# Side-chain changes in a minibinder against a Pleionea Hpt domain protein

The starting design is a 68-residue minibinder that lays a β-sheet across the helices of its target, an Hpt domain-containing protein from Pleionea. All structures and binding outcomes here are computed, not measured.

Target sequence, possibly one domain of the protein: MKEKILELKELLGDDFGILVEAYDVDNRKVLIDVEKHLSNQDAQQVANSIHSIKGASANLGAVELTQLCQAMEQSARGGDLSGAEEQLVTIKQLFEEAVTILKSV

Starting design: SRPIKIKITYPRRPDNPREYFVAVLIFLEDGRIDFLVDIIPAEDMDDFIDGFRAIEGAEVITRNVDDQ

Co-folded model of the target and the binder:
């Protein structure tokens, strides 16, 4: 992850701050939406919302976060929300780790 | 939400230039900013950029920077 982030910083120059803020702010809002859709048992919207975080995290090379988002999305598309609350706790922890790395470079 | 500005940054042409490392910042009408990062074969790069240029109403800005 950190090696890819350093490549992005070099590539984007002054625009790197825009990427960091977009990842941090936009995906925090998405996590709130996931939690809301989960409380409503809306499996399709859970899947749609987590798909966004999966894509953004894959672009940064956050492999573990991407894999967990993939697992949650796949279960949710099948209508299965069992375990999703526990998955979401871990997803939030991995997201905070990714944000910390983005801001450390 | 609809893209209104798209910045496509790809660095210098590499010494072995079969691929570009590409970052795209997508500025959306509602103020959100989306992004994508990819490795694009050099022969596909024009088509990749043209895909974004086909989006109506979006300004496309490209930056091809030599590595110096």
């Amino acid at each position: 992850m950190k090696e890819k982030i350093l490549e992005l910083k070099e590539l984007l120059g002054d625009d790197f701050g825009i990427l960091v803020e977009a990842y941090d702010v936009d995906n925090r809002k998405v996590l709130i939406d996931v939690e809301k859709h989960l409380s409503n048992q809306d499996a399709q919207q859970v899947a749609n919302s987590i798909h966004s975080i999966k894509g953004a995290s894959a672009n940064l090379g956050a492999v573990e976060l991407t894999q967990l988002c993939q697992a949650m999305e796949q279960s949710a598309r099948g209508g299965d929300l069992s375990g999703a609350e526990e998955q979401l706790v871990t997803i939030k922890q991995l997201f905070e780790e990714a944000v910390t790395i983005l801001k450390s470079v | 939400s609809r893209p209104i500005k798209i910045k496509i940054t790809y660095p210098r042409r590499p010494d072995n230039p079969r691929e570009y490392f590409v970052a795209v910042l997508i500025f959306l009408e509602d103020g959100r900013i989306d992004f994508l990062v990819d490795i694009i074969p050099a022969e596909d790069m024009d088509d990749f950029i043209d895909g974004f240029r086909a989006i109506e109403g979006a300004e496309v800005i490209t930056r091809n920077v030599d590595d110096q």

On the binder's first strand, Lys7 forms a salt bridge with target Asp15, while Thr9 and Pro11 rest on target Leu11. On its second, Phe21, Ala23, Leu25 and Phe27 cover the target from Glu7 to Ile18. On its third, Arg32 meets target Asp26, Ile33 lies against target Ile18 and Ala22, and Val37 touches target Leu8. Binder Phe35 sits among target Leu19, Tyr23, Ala56, Asn59 and Leu60, and both it and Val37 make backbone hydrogen bonds to Asn59.

Each step changes the current lead, initially this design, and is compared with it.

## Step 1: A23W/R32H

Binding under A23W/R32H is predicted to be severely impaired. In the lead, binder Ala23 lies against target Leu11 and Leu12, and binder Arg32 against target Asp26. The variant has no reliable pose. Tryptophan may be too large for the alanine's space, although histidine's shorter reach and weaker charge could also matter.

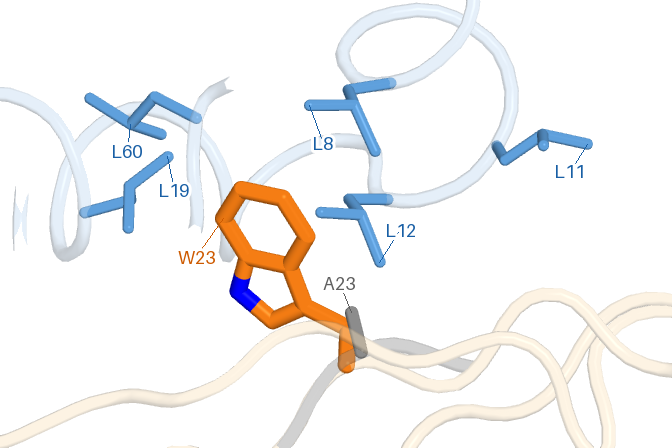
A23W near target Leu8, Leu11, Leu12, Leu19 and Leu60, with the old side chain gray, the new one orange and target residues blue. In every panel, a dashed line is a polar contact in that particular model; only those that persist from model to model count as bonds in the text.

## Step 2: L25N/I33W

The L25N/I33W variant is expected to bind far more weakly than the current lead, and its position on the target becomes uncertain. Binder Leu25 and Ile33 both cover target Ile18 in the lead. Asparagine brings a polar amide to this greasy patch and tryptophan adds considerable bulk, so either could disrupt it.

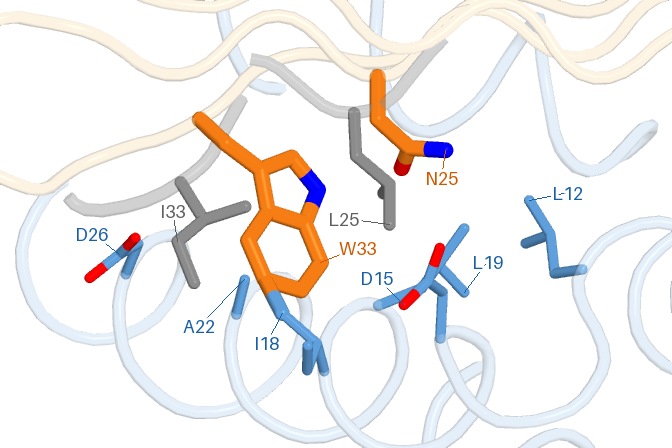
L25N/I33W with target Leu12, Asp15, Ile18, Leu19, Ala22 and Asp26.

## Step 3: I33V

With I33V, predicted affinity improves greatly, and the variant becomes the current lead. Valine keeps the isoleucine's contacts with target Ile18 and Ala22. Elsewhere, binder Lys7 now packs against target Asp15, and binder Ala23 loses target Leu11. Valine is one carbon smaller and equally suited to a strand, so it may let the sheet settle more comfortably, though these modest shifts do not explain so large a gain.

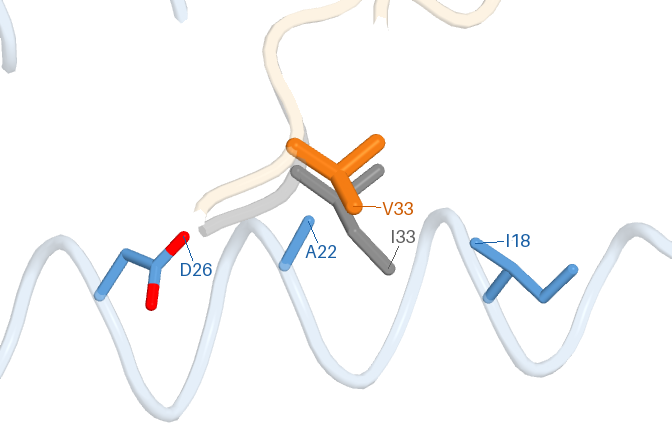
I33V with target Ile18, Ala22 and Asp26.

## Step 4: T9I/F35Y

Modelled binding under T9I/F35Y is much poorer. Binder Ile9 adds target Leu12 to the threonine's contact with Leu11. Binder Tyr35 keeps target Leu19 and Ala56 and gains Ala22, but loses Tyr23, Asn59 and Leu60. The backbone hydrogen bonds from binder positions 35 and 37 to Asn59 disappear, as does binder Leu25's contact with target Ile18. The added hydroxyl plausibly displaces the ring from a largely nonpolar pocket, although its effect is not isolated.

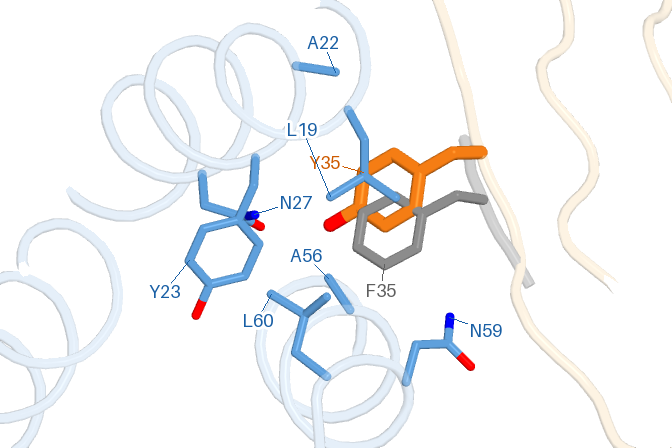
F35Y with target Leu19, Ala22, Tyr23, Asn27, Ala56, Asn59 and Leu60.

## Step 5: A23S/R32H

Against the current lead, A23S/R32H is predicted to bind far more weakly, with no dependable placement on the target. Serine puts a hydroxyl where binder Ala23 meets target Leu12, a poor setting for a polar group. However, histidine again replaces binder Arg32 beside target Asp26, and this shared change could account for the loss both here and in step 1.

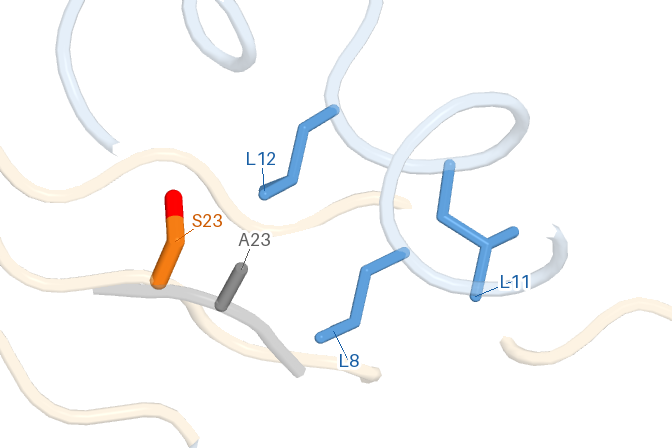
A23S with target Leu8, Leu11 and Leu12.

## Step 6: F35A/V37I

Computed affinity falls sharply with F35A/V37I, and no convincing complex emerges. Alanine removes the binder ring that sits among target Leu19, Tyr23, Ala56 and Leu60, probably leaving that pocket empty. Isoleucine also enlarges binder position 37 beside target Leu8 and Asn59, which may add to the loss.

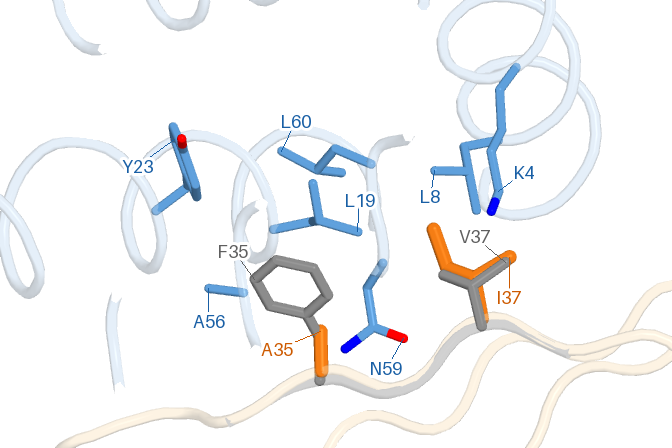
F35A/V37I laid onto the earlier design's pose, with target Lys4, Leu8, Leu19, Tyr23, Ala56, Asn59 and Leu60.

## Step 7: F21L/V22T/A23I

Binding under F21L/V22T/A23I is predicted to be strongly impaired. Binder Leu21 keeps target Glu7 and Leu11 but loses the phenylalanine's contact with Leu8, and Thr22 gives up the valine's marginal touch on Leu11. Binder Ile23 extends beyond target Leu12 to Leu8 and Leu11. Meanwhile, binder Thr9 leaves Leu11, and binder Arg63 loses a hydrogen bond to the Leu12 backbone. Added bulk at position 23 may push its neighbours off the helix.

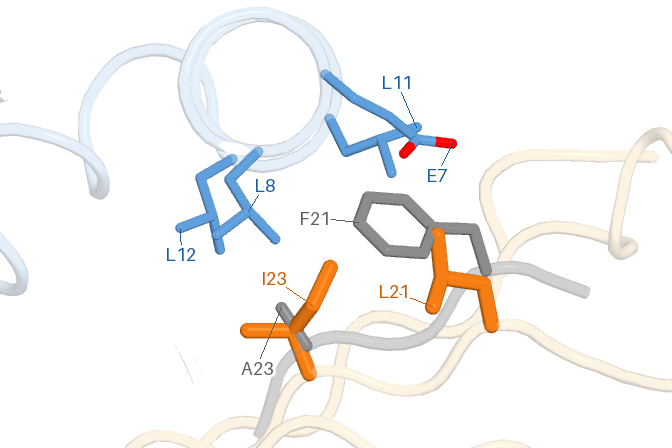
F21L and A23I with target Glu7, Leu8, Leu11 and Leu12.

## Step 8: T9F/Y10I/L25F

The T9F/Y10I/L25F variant is expected to bind more weakly than the current lead. Binder Phe9 adds target Leu12 and Asp15, Phe25 adds target Leu12 and Leu19, and position 10 remains peripheral. Binder Phe35 gains target Leu8 and Leu12 but loses Tyr23, and binder Asp67 reaches target Glu10. Packing of binder Lys7 on target Asp15 and of binder Ala23 on target Leu12 is lost. The new rings appear to rearrange the interface without improving its fit.

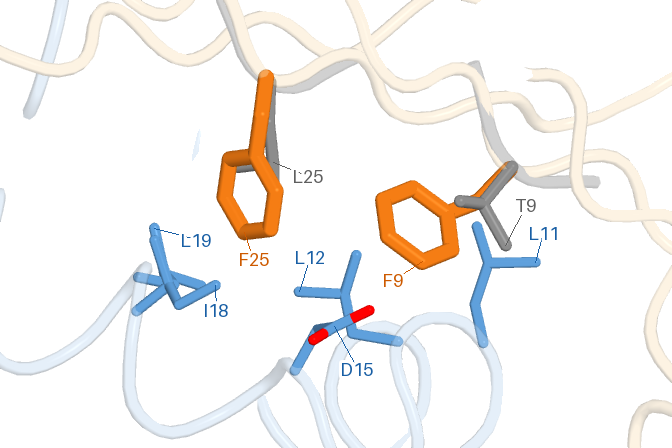
T9F and L25F with target Leu11, Leu12, Asp15, Ile18 and Leu19.

## Step 9: I40V

I40V lowers predicted affinity relative to the current lead. Neither residue at this position on the binder's third strand makes a lasting contact with the target, so the contacts leave the result unexplained.

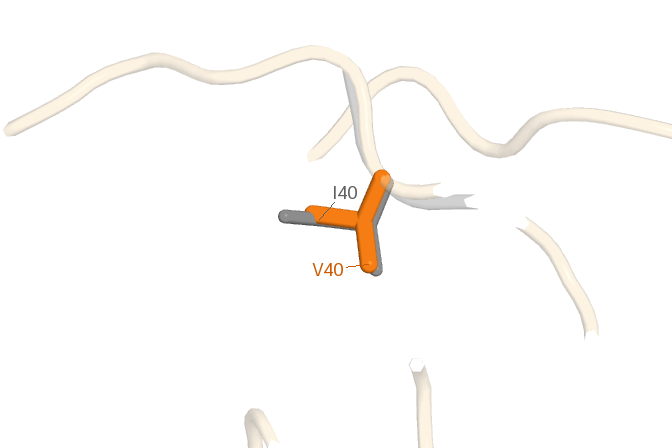
I40V, with no target residue close enough to be drawn.

## Step 10: V33M/F35K

Modelled binding under V33M/F35K is severely impaired, and the variant finds no well-defined pose. Lysine would bring a charge into the nonpolar pocket that binder Phe35 fills beside target Leu19 and Leu60. Methionine also replaces compact binder Val33 with a long, flexible chain near target Ile18 and Ala22. Either could be responsible.

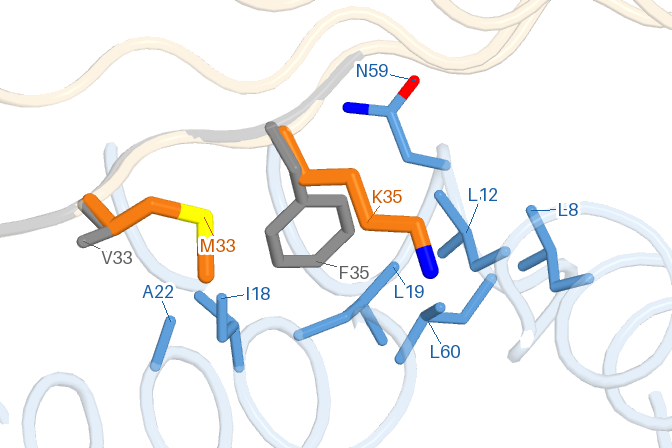
V33M/F35K laid onto the earlier design's pose, with target Leu8, Leu12, Ile18, Leu19, Ala22, Asn59 and Leu60.

## Step 11: R13K/L36I

The R13K/L36I variant is predicted to bind more tightly and becomes the current lead. Binder position 13, in a loop, has no persistent target contact before or after, and position 36 only grazes target Asn59 in both designs. The contacts offer no explanation. Isoleucine's preference for strands might steady the backbone between binder Phe35 and Val37, but neither change is tested alone.

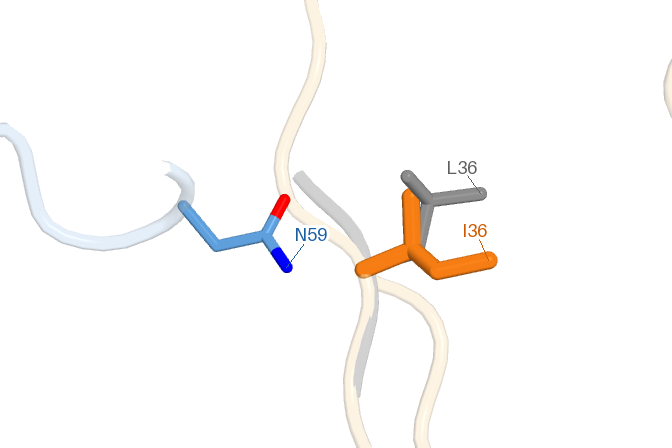
L36I with target Asn59.

## Step 12: K7L/L25R

Expected affinity is greatly diminished with K7L/L25R, and the complex cannot be placed with confidence. Leucine cannot form binder Lys7's salt bridge with target Asp15. Arginine at binder position 25 could in principle pair with Asp15, but it brings a charge to where Leu25 covers target Ile18 and Leu19. Exchanging the charged and nonpolar positions probably mismatches both.

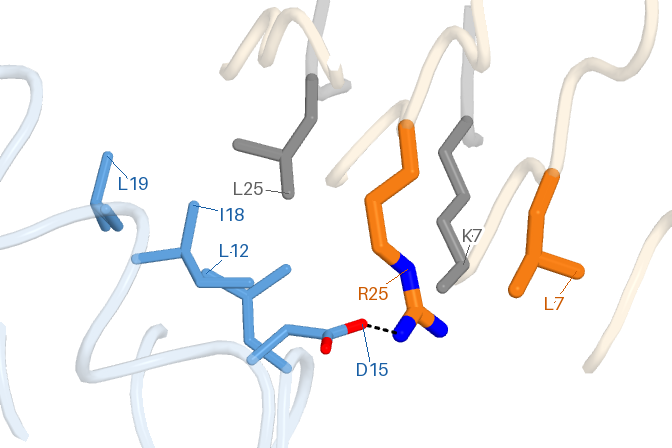
K7L/L25R with target Leu12, Asp15, Ile18 and Leu19.

## Step 13: Y10W/R32H/V37L

Binding under Y10W/R32H/V37L is predicted to be much weaker. Binder Trp10, like the tyrosine, only brushes target Leu11, while His32 stays against target Asp26 and gains a hydrogen bond to it. Binder Leu37 gives up target Lys4 and reaches Leu19 and Leu60, while binder Phe35 loses Leu60 and Asn59. Both backbone hydrogen bonds to Asn59 vanish, and binder Asp15 approaches the like-charged target Glu7. The longer leucine may intrude on Phe35's pocket, though the other changes could contribute.

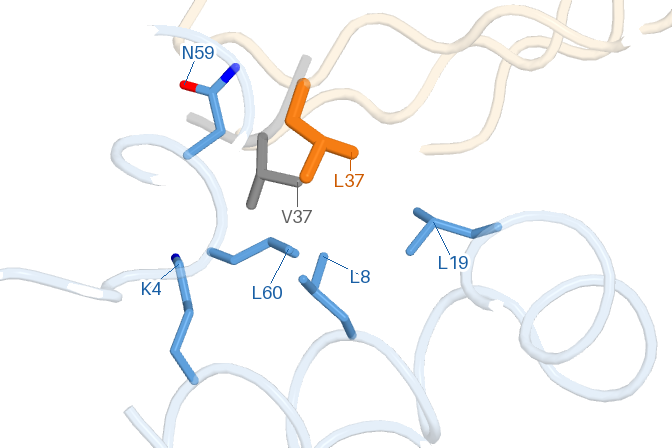
V37L with target Lys4, Leu8, Leu19, Asn59 and Leu60.

## Step 14: P11G/R32F/A42V

The P11G/R32F/A42V variant is computed to bind more tightly and becomes the current lead. Binder Phe32 keeps target Asp26 and adds Lys29, perhaps resting its ring on the lysine's hydrocarbon stem without the repulsion an arginine would meet. Binder Gly11 retains little of the proline's contact with target Leu11, and position 42 still has no stable target contact. Binder Thr9 gains target Leu12, while binder Val33 loses target Ile18 and binder Arg63 loses a salt bridge with target Asp15. The gain cannot be assigned to one change.

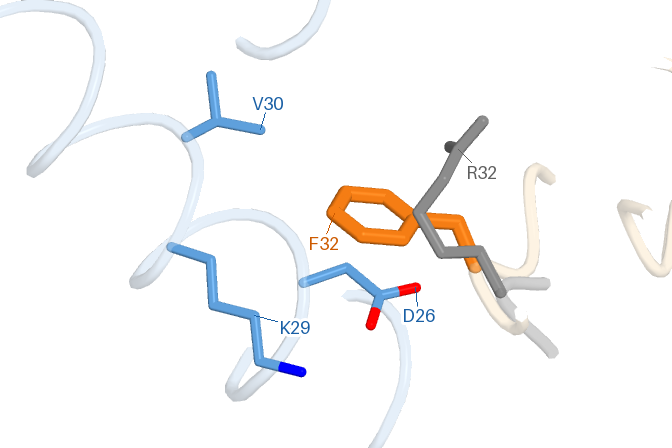
R32F with target Asp26, Lys29 and Val30.

## Step 15: K7R/V22I

Predicted affinity is essentially retained with K7R/V22I, and the current lead stays. Binder Arg7 preserves the salt bridge with target Asp15, though not the lysine's packing against it. Binder Ile22, like the valine, makes only glancing contact with target Leu11. Either positive side chain appears to serve at position 7.

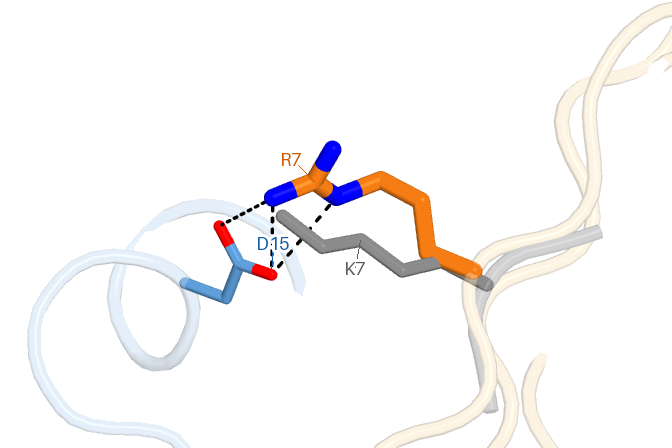
K7R with target Asp15.

## Step 16: V22F/A23L

Binding under V22F/A23L is predicted to be strongly impaired. Binder Phe22 loses the valine's faint contact with target Leu11, while Leu23 reaches past target Leu12 to Asp15 and Leu19. Binder Thr9 trades target Leu11 for a hydrogen bond to Asp15, binder Leu25 loses target Leu19, and binder Phe27 loses target Ile18. As in step 7, a larger residue at position 23 seems to gain contacts at its neighbours' expense.

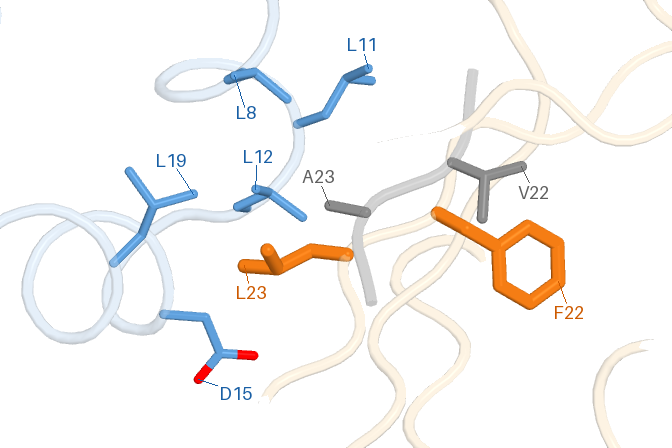
V22F/A23L with target Leu8, Leu11, Leu12, Asp15 and Leu19.

## The resulting design

The best design overall is the lead from step 14, carrying P11G/R13K/R32F/I33V/L36I/A42V. It has a confidently modelled interface and is predicted to bind far better than the starting design.

Final sequence: SRPIKIKITYGRKPDNPREYFVAVLIFLEDGFVDFIVDIIPVEDMDDFIDGFRAIEGAEVITRNVDDQ

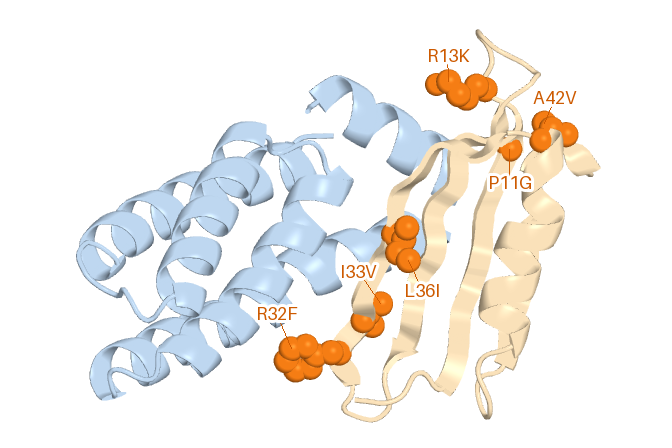
The whole final complex, with the target pale blue, the binder pale orange and side chains that differ from the start as orange spheres.

## What the target wants from a binder

The predictions favor a sheet with closely fitted, mostly nonpolar side chains against the target's helices. At its centre, they favor binder Phe35 in the pocket formed by target Leu19, Tyr23, Ala56 and Leu60, with compact Val37 alongside and both backbone hydrogen bonds to target Asn59 intact. The clearest single preference is for valine over isoleucine at binder position 33, which in the final design touches target Ala22 and makes a backbone hydrogen bond to Asp26.

Around this core, the favored binder has Phe21 and Thr9 on target Leu11, small Ala23 against target Leu12, and Leu25 and Phe27 over target Ile18. At the edges, it has lysine or arginine at position 7 opposite target Asp15, Arg63 bonding to the backbone of target Leu11 and Leu12, and Phe32 beside target Asp26 and Lys29.

The predictions argue against extra bulk at binder positions 23, 25, 33 and 37, polar or charged groups at 23, 25 and 35, and removal of the Phe35 ring. Histidine at 32 appears only in much poorer variants. These cautions come from combined changes, so they are inferences about individual positions. Additional contacts are not enough to raise predicted affinity, particularly when they displace those already in place.